Target, a putative bacterial ThiS family domain protein: MTPSGGLAMNIVLSGVLQKYAQYQREHSLAAETVQEAIQLLVGRFPAMGNVLLDSAGHPRKVHRMFLNGHQISPEQVGQCVKQEDRLEILTAIAGG

Starting design, an 88-residue minibinder: EENLLKMKNLKEYIEGLYRELESNKEFFRETGDVEEGKEILKAYREVLEDIAEVLEIRKDKEAMIAYIAFLGLYMSFAEEVEEEEKKQ

Predicted structure:
């Protein structure tokens, strides 16, 4: 079933991931879950799929995701998003 | 690329890439995952190539200096991945 009631949320890309999204940092998407937002982004920019996702379709371990500043794991991508939610995808291990 | 050519602060973007790559190099040192290291390096090589093209058009000295440092780190990381591959 195609989600027609997706909420306007933003994905914010850092660094190398921007290359595969035409060097644009912020992307507004209509999605109901984090997983759907990621799938829509990869659909918009197919080349990002190989950089962002492993062969099983999960975000690569070198990428960290923060939903409204709260880190989420690959197992949490099924969670719902709200209007104006902000998903940051960072390619770096924080806290060295 | 056109959006990269128009980027307001190319130096800061390149410096961010440098820090990103430093972290990925440290992650690689912990995991030894050659396949993932190669995929990471491929992505950063593509960005390095894009930046080099833009710098031939944008005469941005500060971005050029940052680019040279970034390229040096890339080459260092690439050597480490190659060395690890030889061990396997």
């Amino acid at each position: 079933m195609t989600p027609s009631g997706g909420l306007a949320m933003n994905i914010v890309l850092s660094g190398v991931l921007q290359k595969y999204a035409q060097y644009q940092r912020e992307h507004s998407l209509a999605a109901e879950t984090v997983q759907e937002a990621i799938q829509l982004l990869v659909g918009r920019f197919p080349a990002m799929g190989n950089v962002l996702l492993d062969s099983a379709g999960h975000p690569r371990k070198v990428h960290r995701m923060f939903l409204n500043g709260h880190q989420i794991s690959p197992e949490q991508v099924g969670q719902c998003v709200k209007q104006e939610d902000r998903l940051e995808i960072l390619t770096a291990i924080a806290g060295g | 690329e056109e959006n990269l050519l128009k980027m307001k602060n190319l130096k800061e973007y390149i410096e961010g890439l440098y820090r990103e790559l430093e972290s990925n190099k440290e992650f690689f040192r912990e995991t030894g995952d050659v396949e993932e290291g190669k995929e990471i390096l491929k992505a950063y090589r593509e960005v390095l190539e894009d930046i080099a093209e833009v710098l031939e058009i944008r005469k941005d000295k500060e971005a050029m200096i940052a680019y040279i440092a970034f390229l040096g780190l890339y080459m260092s990381f690439a050597e480490e991945v190659e060395e690890e591959e030889k061990k396997q």

The site on the target includes helical residues (Val16, Gln18, Lys19, Tyr20, Val51), loop residues (Gly15, Gln22, Tyr23, Arg60 to Val62, Ala92) and the strand residues His63 and Thr91. In the starting design, binder helix 1 meets Gln22 and Tyr23, helix 2 runs past Gly15 and Val16 toward Ala92 and Val62, and helix 3 lies along Lys19, Tyr20 and Val51. All structures here are predicted, and every statement about binding is computed from them rather than measured. Each variant is built from and compared with the parent sequence, meaning the best design up to that point.

Ile40→Met edits binder helix 3, where the isoleucine has no consistent contact with the target. The variant is predicted to bind far more tightly and becomes the parent sequence. Met40 rests against target Val51, while binder Glu20 gains contact with target Val16 and binder Glu36 with target Val62. The longer, unbranched methionine probably reaches a hydrophobic surface that isoleucine cannot.

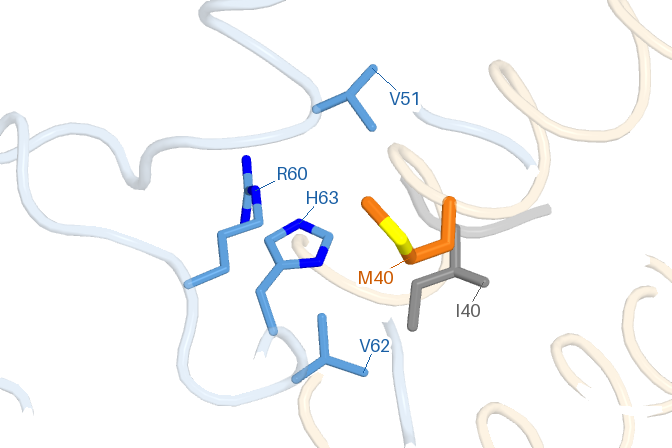
Ile40→Met, with the old side chain in gray, the new one in orange and target Val51, Arg60, Val62 and His63 in blue. Throughout, dashed lines are the polar contacts of just the one model drawn; the description keeps to bonds found in a majority of the models.

Glu20→His replaces a helix 2 residue that lies against target Gly15, Val16 and Thr91 and hydrogen-bonds to the Val16 backbone. Predicted binding is far worse, and the edit is dropped. The model cannot place this binder with confidence, so its new contacts are unknown. A plausible reading is that the exposed target backbone suits a carboxylate on a flexible arm, which a histidine ring imitates poorly.

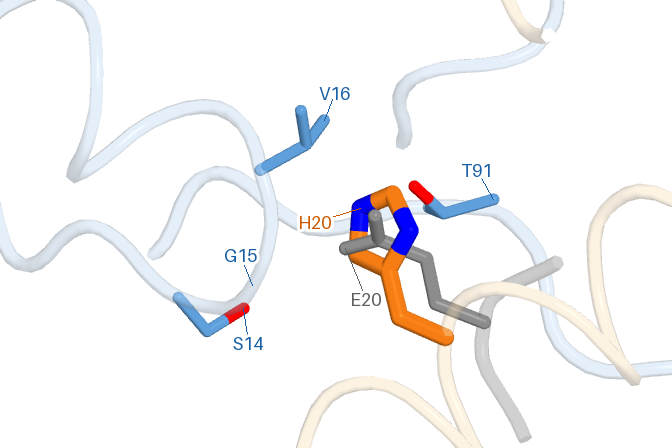
Glu20→His, shown with target Ser14, Gly15, Val16 and Thr91.

Ala43→Leu enlarges a helix 3 side chain that sits against target Tyr20 and Val51. By the model, this variant is less likely to bind, so Ala43 stays. Leucine touches the same target residues, but binder Phe27 loses target Lys61 and Val62, and binder Glu39 loses target Arg60. Extra bulk at this close approach may wedge the neighbouring part of the interface open.

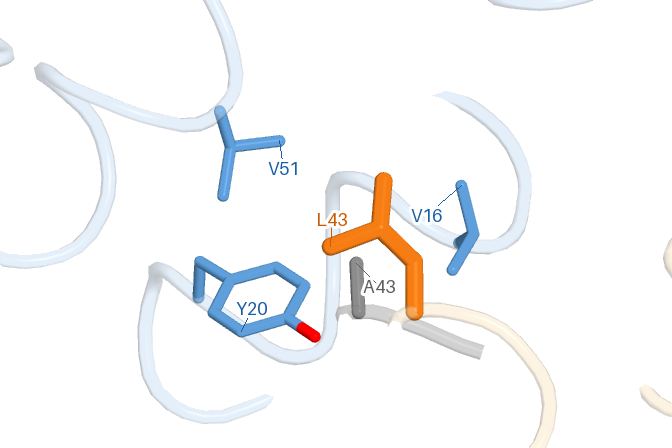
Ala43→Leu beside target Val16, Tyr20 and Val51.

Leu4→Tyr changes a helix 1 residue that leans on target Tyr23. The variant is predicted to bind far more weakly and is set aside. No reliable bound arrangement emerges, so the contacts offer no explanation. The larger, more rigid ring may simply not fit where leucine does.

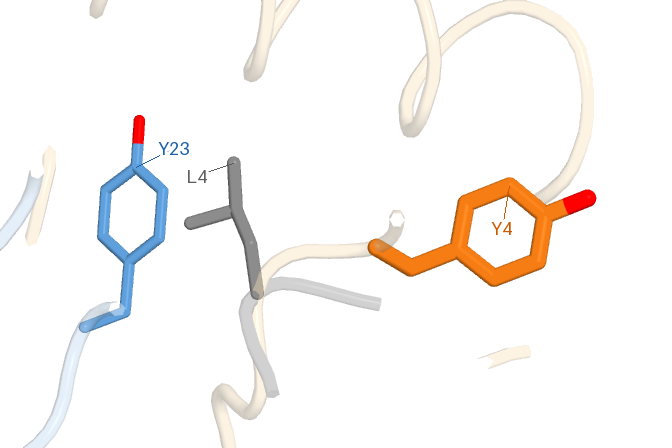
Leu4→Tyr with target Tyr23, the variant overlaid on the pose of the parent sequence.

Asp50→Glu lengthens a helix 3 acid that forms a salt bridge with target Lys19 and both touches and hydrogen-bonds to target Tyr23. The prediction is weaker binding, and Asp50 is retained. Glutamate keeps those interactions, and others appear: binder Met7 meets target Tyr23, binder Glu36 forms a salt bridge with target Arg60, and the binder backbone at Ala43 hydrogen-bonds to target Tyr20. However, binder Met40 loses target Val51, and Glu36 loses target Val62. The extra methylene may shift the helix, exchanging useful packing for less valuable contacts.

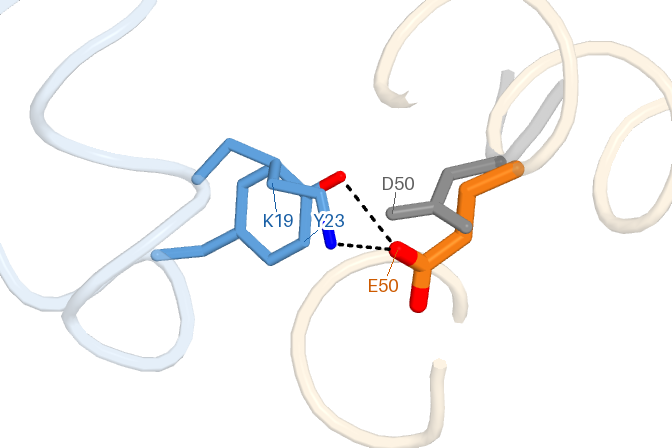
Asp50→Glu, drawn with target Lys19 and Tyr23.

Phe27→Trp puts a larger ring on helix 2, where phenylalanine lies against target Lys61 and Val62. This variant is predicted to bind worse and is not kept. Tryptophan contacts target Ile93 instead. Binder Glu36 gains a salt bridge with target Arg60, but binder Met40 and Ala43 both come away from target Val51. The fused rings seem too large for the space that phenylalanine occupies.

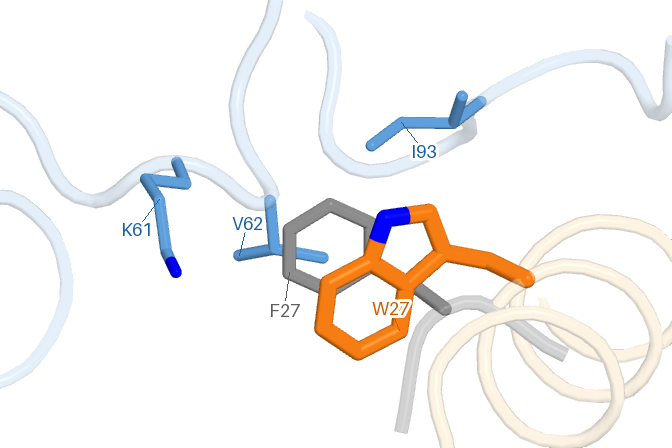
Phe27→Trp among target Lys61, Val62 and Ile93.

Glu20→Asn substitutes a shorter, neutral amide for the binder glutamate that touches target Gly15, Val16 and Thr91 and bonds to the Val16 backbone. The model rates it far less likely to bind, and Glu20 remains. As with histidine, there is no trustworthy placement to inspect. Both replacements can form hydrogen bonds, so polarity alone appears insufficient. The position probably needs the charge of glutamate, its reach, or both.

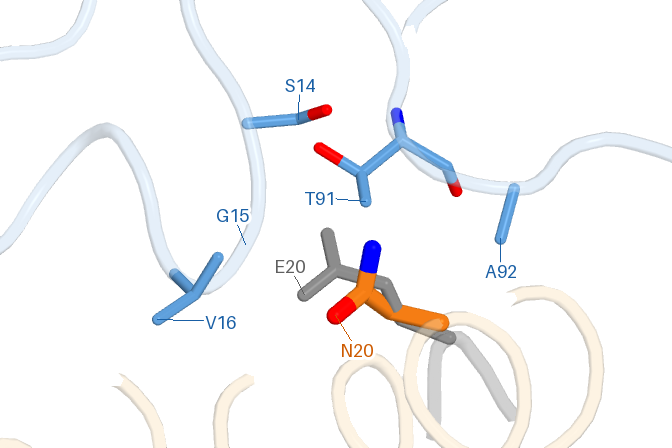
Asn in place of Glu20, overlaid on the pose of the parent sequence, with target Ser14, Gly15, Val16, Thr91 and Ala92.

Ser23→Val alters a helix 2 residue that touches target Ala92 and hydrogen-bonds to its backbone. Binding is predicted to weaken, so the serine stays. Valine contacts target Ala94 instead, binder Glu36 gains a salt bridge with target Arg60, and binder Met40 loses target Val51. Valine has no hydroxyl to offer the target backbone, and that loss, along with its branched shape, may change how the binder sits.

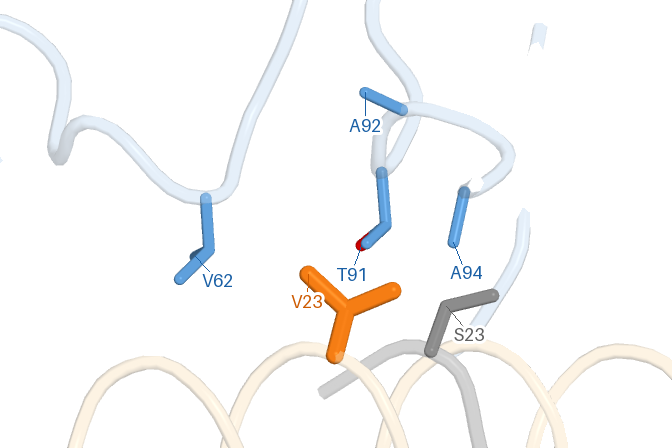
Ser23→Val with target Val62, Thr91, Ala92 and Ala94.

Phe27→Tyr adds a hydroxyl to the binder ring that meets target Lys61 and Val62. Predicted binding is about the same, and the parent sequence keeps Phe27. Tyrosine still rests on Val62, though no longer on Lys61. Set beside the tryptophan variant, this suggests that a single six-membered ring next to Val62 suits the position, with or without a hydroxyl.

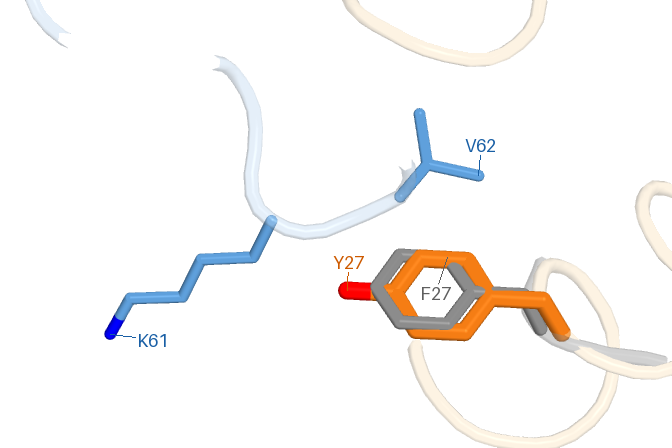
Phe27→Tyr next to target Lys61 and Val62.

Lys42→Tyr edits a helix 3 residue that only grazes target Tyr20. The variant is predicted to bind more weakly and is discarded. Tyrosine finds no stable partner on the target, while binder Glu39 loses target Arg60 and binder Met40 loses target Val51. The effect looks indirect, and the contacts do not show how it arises.

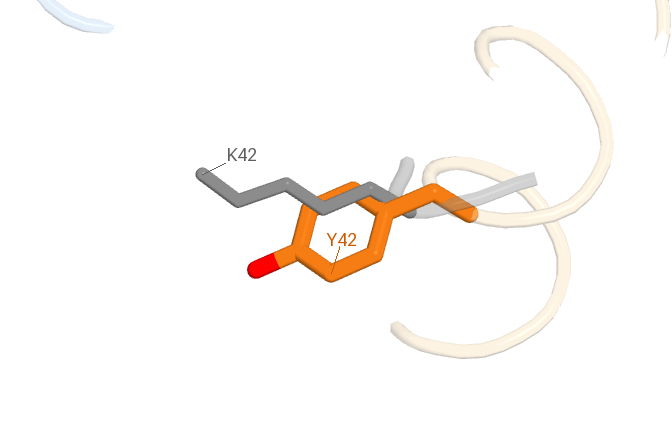
Lys42→Tyr, with no target residue near enough to draw.

Glu53→Lys reverses a charge on helix 3, at a position with no lasting target contact. This variant is predicted to bind better and becomes the parent sequence, now carrying Ile40→Met + Glu53→Lys. Lysine makes no regular contact either, so the interface contacts do not explain the gain. Longer-range electrostatics or an effect on the binder's own helix is possible, but both are conjecture.

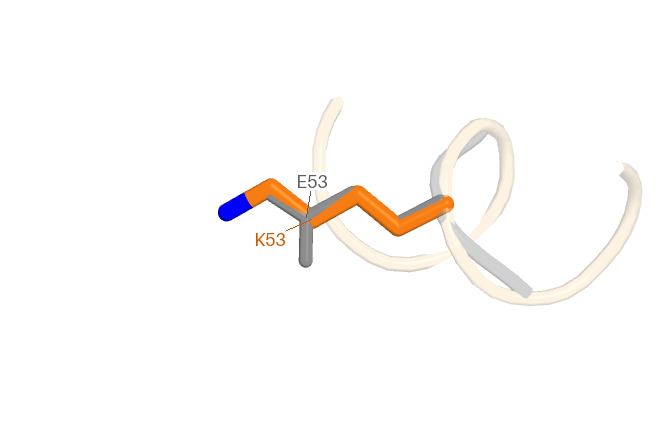
Glu53→Lys, with no target residue within drawing distance.

Asp50→Pro removes the binder carboxylate that pairs with target Lys19 and hydrogen-bonds to target Tyr23. Far weaker binding is predicted, and Asp50 stays. Proline only brushes those residues. The binder backbone at Ala43 gains a hydrogen bond to target Tyr20, but binder Glu20 loses its packing against target Val16, binder Glu35 its salt bridge with target Arg60, and binder Met40 its contact with target Val51. Proline lacks the backbone NH that a helix relies on, so it probably distorts helix 3 as well as removing the polar interactions.

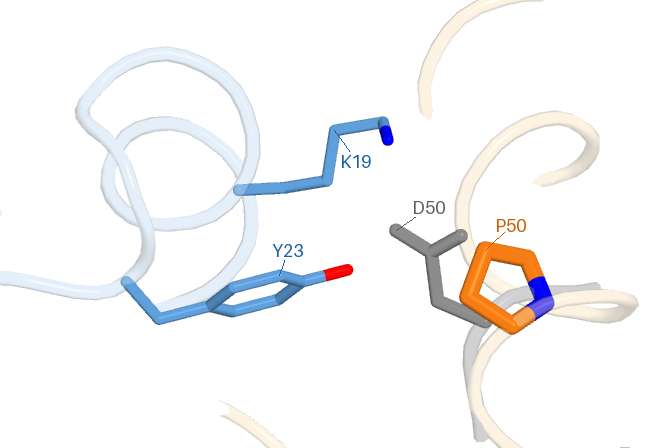
Asp50→Pro alongside target Lys19 and Tyr23.

Asn24→Val changes a helix 2 residue in marginal contact with target Val62 and Thr91. By the model, the variant is more likely to bind, and the edit joins Ile40→Met + Glu53→Lys in the parent sequence. Val24 settles against target Ala92. A compact hydrophobic side chain likely matches the alanine methyl group better than an amide, which must give up water to be buried.

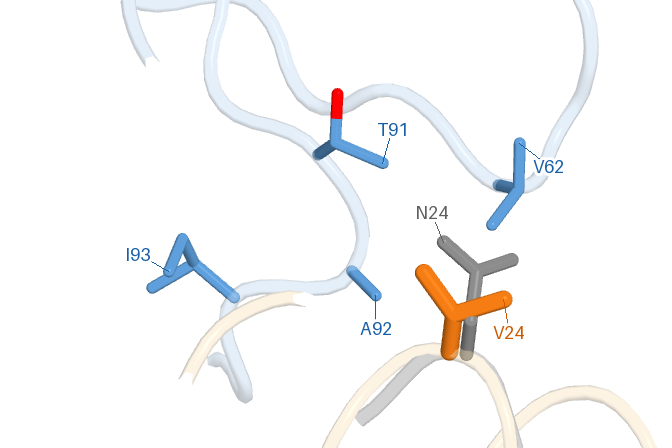
Asn24→Val, shown with target Val62, Thr91, Ala92 and Ile93.

Glu46→Asp shortens a helix 3 acid that hydrogen-bonds to target Tyr20. The prediction is essentially unchanged, so Glu46 is kept. Aspartate also bonds to Tyr20, which suggests that either length can bring a carboxylate within reach.

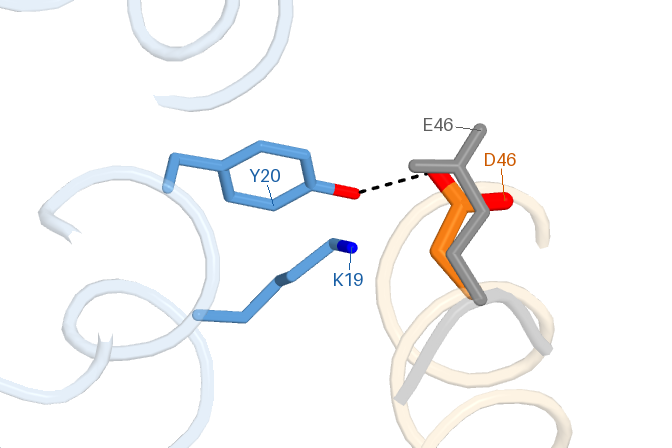
Glu46→Asp with target Lys19 and Tyr20.

Glu36→Asn removes the charge from a helix 3 residue lying against target Arg60 and Val62. The variant is predicted to bind about as well as the parent sequence, which retains Glu36. Asparagine hydrogen-bonds to Arg60 in place of the earlier packing, and the two kinds of interaction may roughly balance.

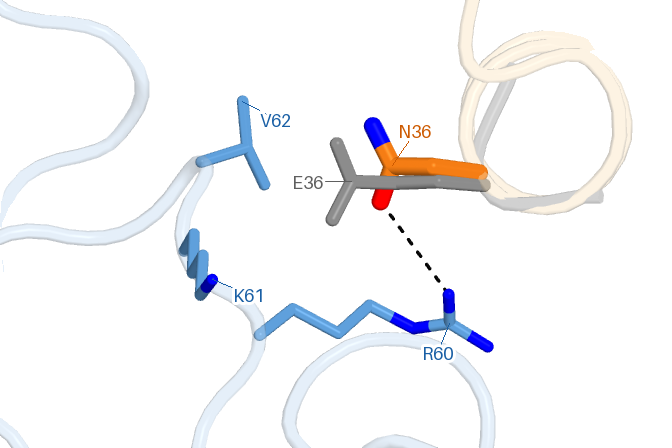
Glu36→Asn beside target Arg60, Lys61 and Val62.

Lys42→Ile puts a branched hydrophobic residue where the binder lysine skims target Tyr20. Predicted binding holds level, and Lys42 stays. Isoleucine likewise makes only glancing contact with Tyr20. The positive charge therefore seems dispensable, and the cost of tyrosine here more likely comes from its ring.

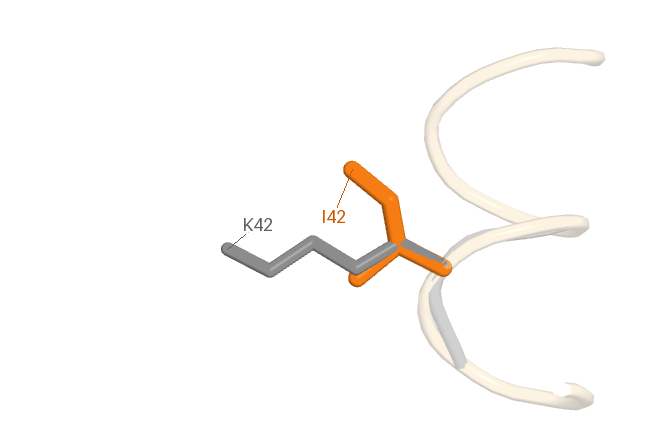
Lys42→Ile, with no target residue close enough to appear.

The best design overall carries Asn24→Val + Ile40→Met + Glu53→Lys. It is predicted to bind far more tightly than the starting design, and its interface is modelled with confidence.

Final sequence: EENLLKMKNLKEYIEGLYRELESVKEFFRETGDVEEGKEMLKAYREVLEDIAKVLEIRKDKEAMIAYIAFLGLYMSFAEEVEEEEKKQ

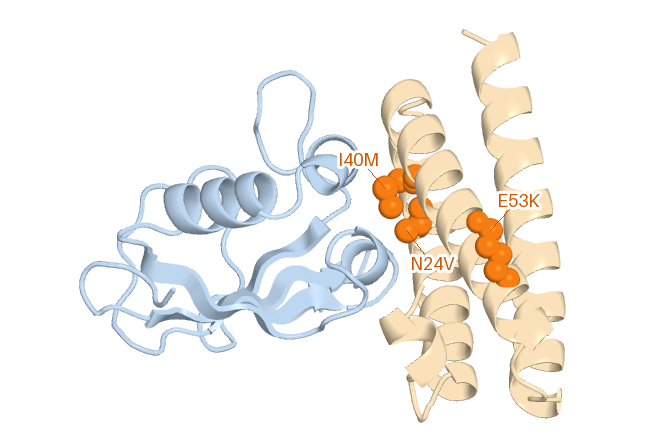
The whole final complex, with the target in pale blue, the binder in pale orange and the changed side chains Val24, Met40 and Lys53 as orange spheres.

Against this target, the predictions favor closely fitted hydrophobic contacts flanked by specific polar ones. On binder helix 3, they favor a long, flexible methionine at position 40, which reaches target Val51 and His63 in the final complex, and a small alanine at 43 against target Tyr20 and Val51. Position 50 does best with aspartate facing target Lys19 and Tyr23, whereas either acid serves at 46. On helix 2, the preferences are glutamate at 20 for the target backbone at Val16, serine at 23 and valine at 24 beside target Ala92, and phenylalanine or tyrosine at 27 against target Val62. On helix 1, leucine at 4 suits target Tyr23. Lysine is favored over glutamate at binder position 53, for no reason visible in the contacts. Binder Tyr13, Leu17, Tyr44 and Val47 also line the interface, but no variant tests them.

The predictions argue most strongly against histidine or asparagine at binder position 20, proline at 50 and tyrosine at 4. They also disfavor added bulk in the form of valine at 23, tryptophan at 27, tyrosine at 42, leucine at 43 or glutamate at 50. Several variants with weaker predicted binding lose the contact between binder Met40 and target Val51, some while gaining a salt bridge to target Arg60, so preserving that hydrophobic fit appears to matter more than adding a charge pair nearby.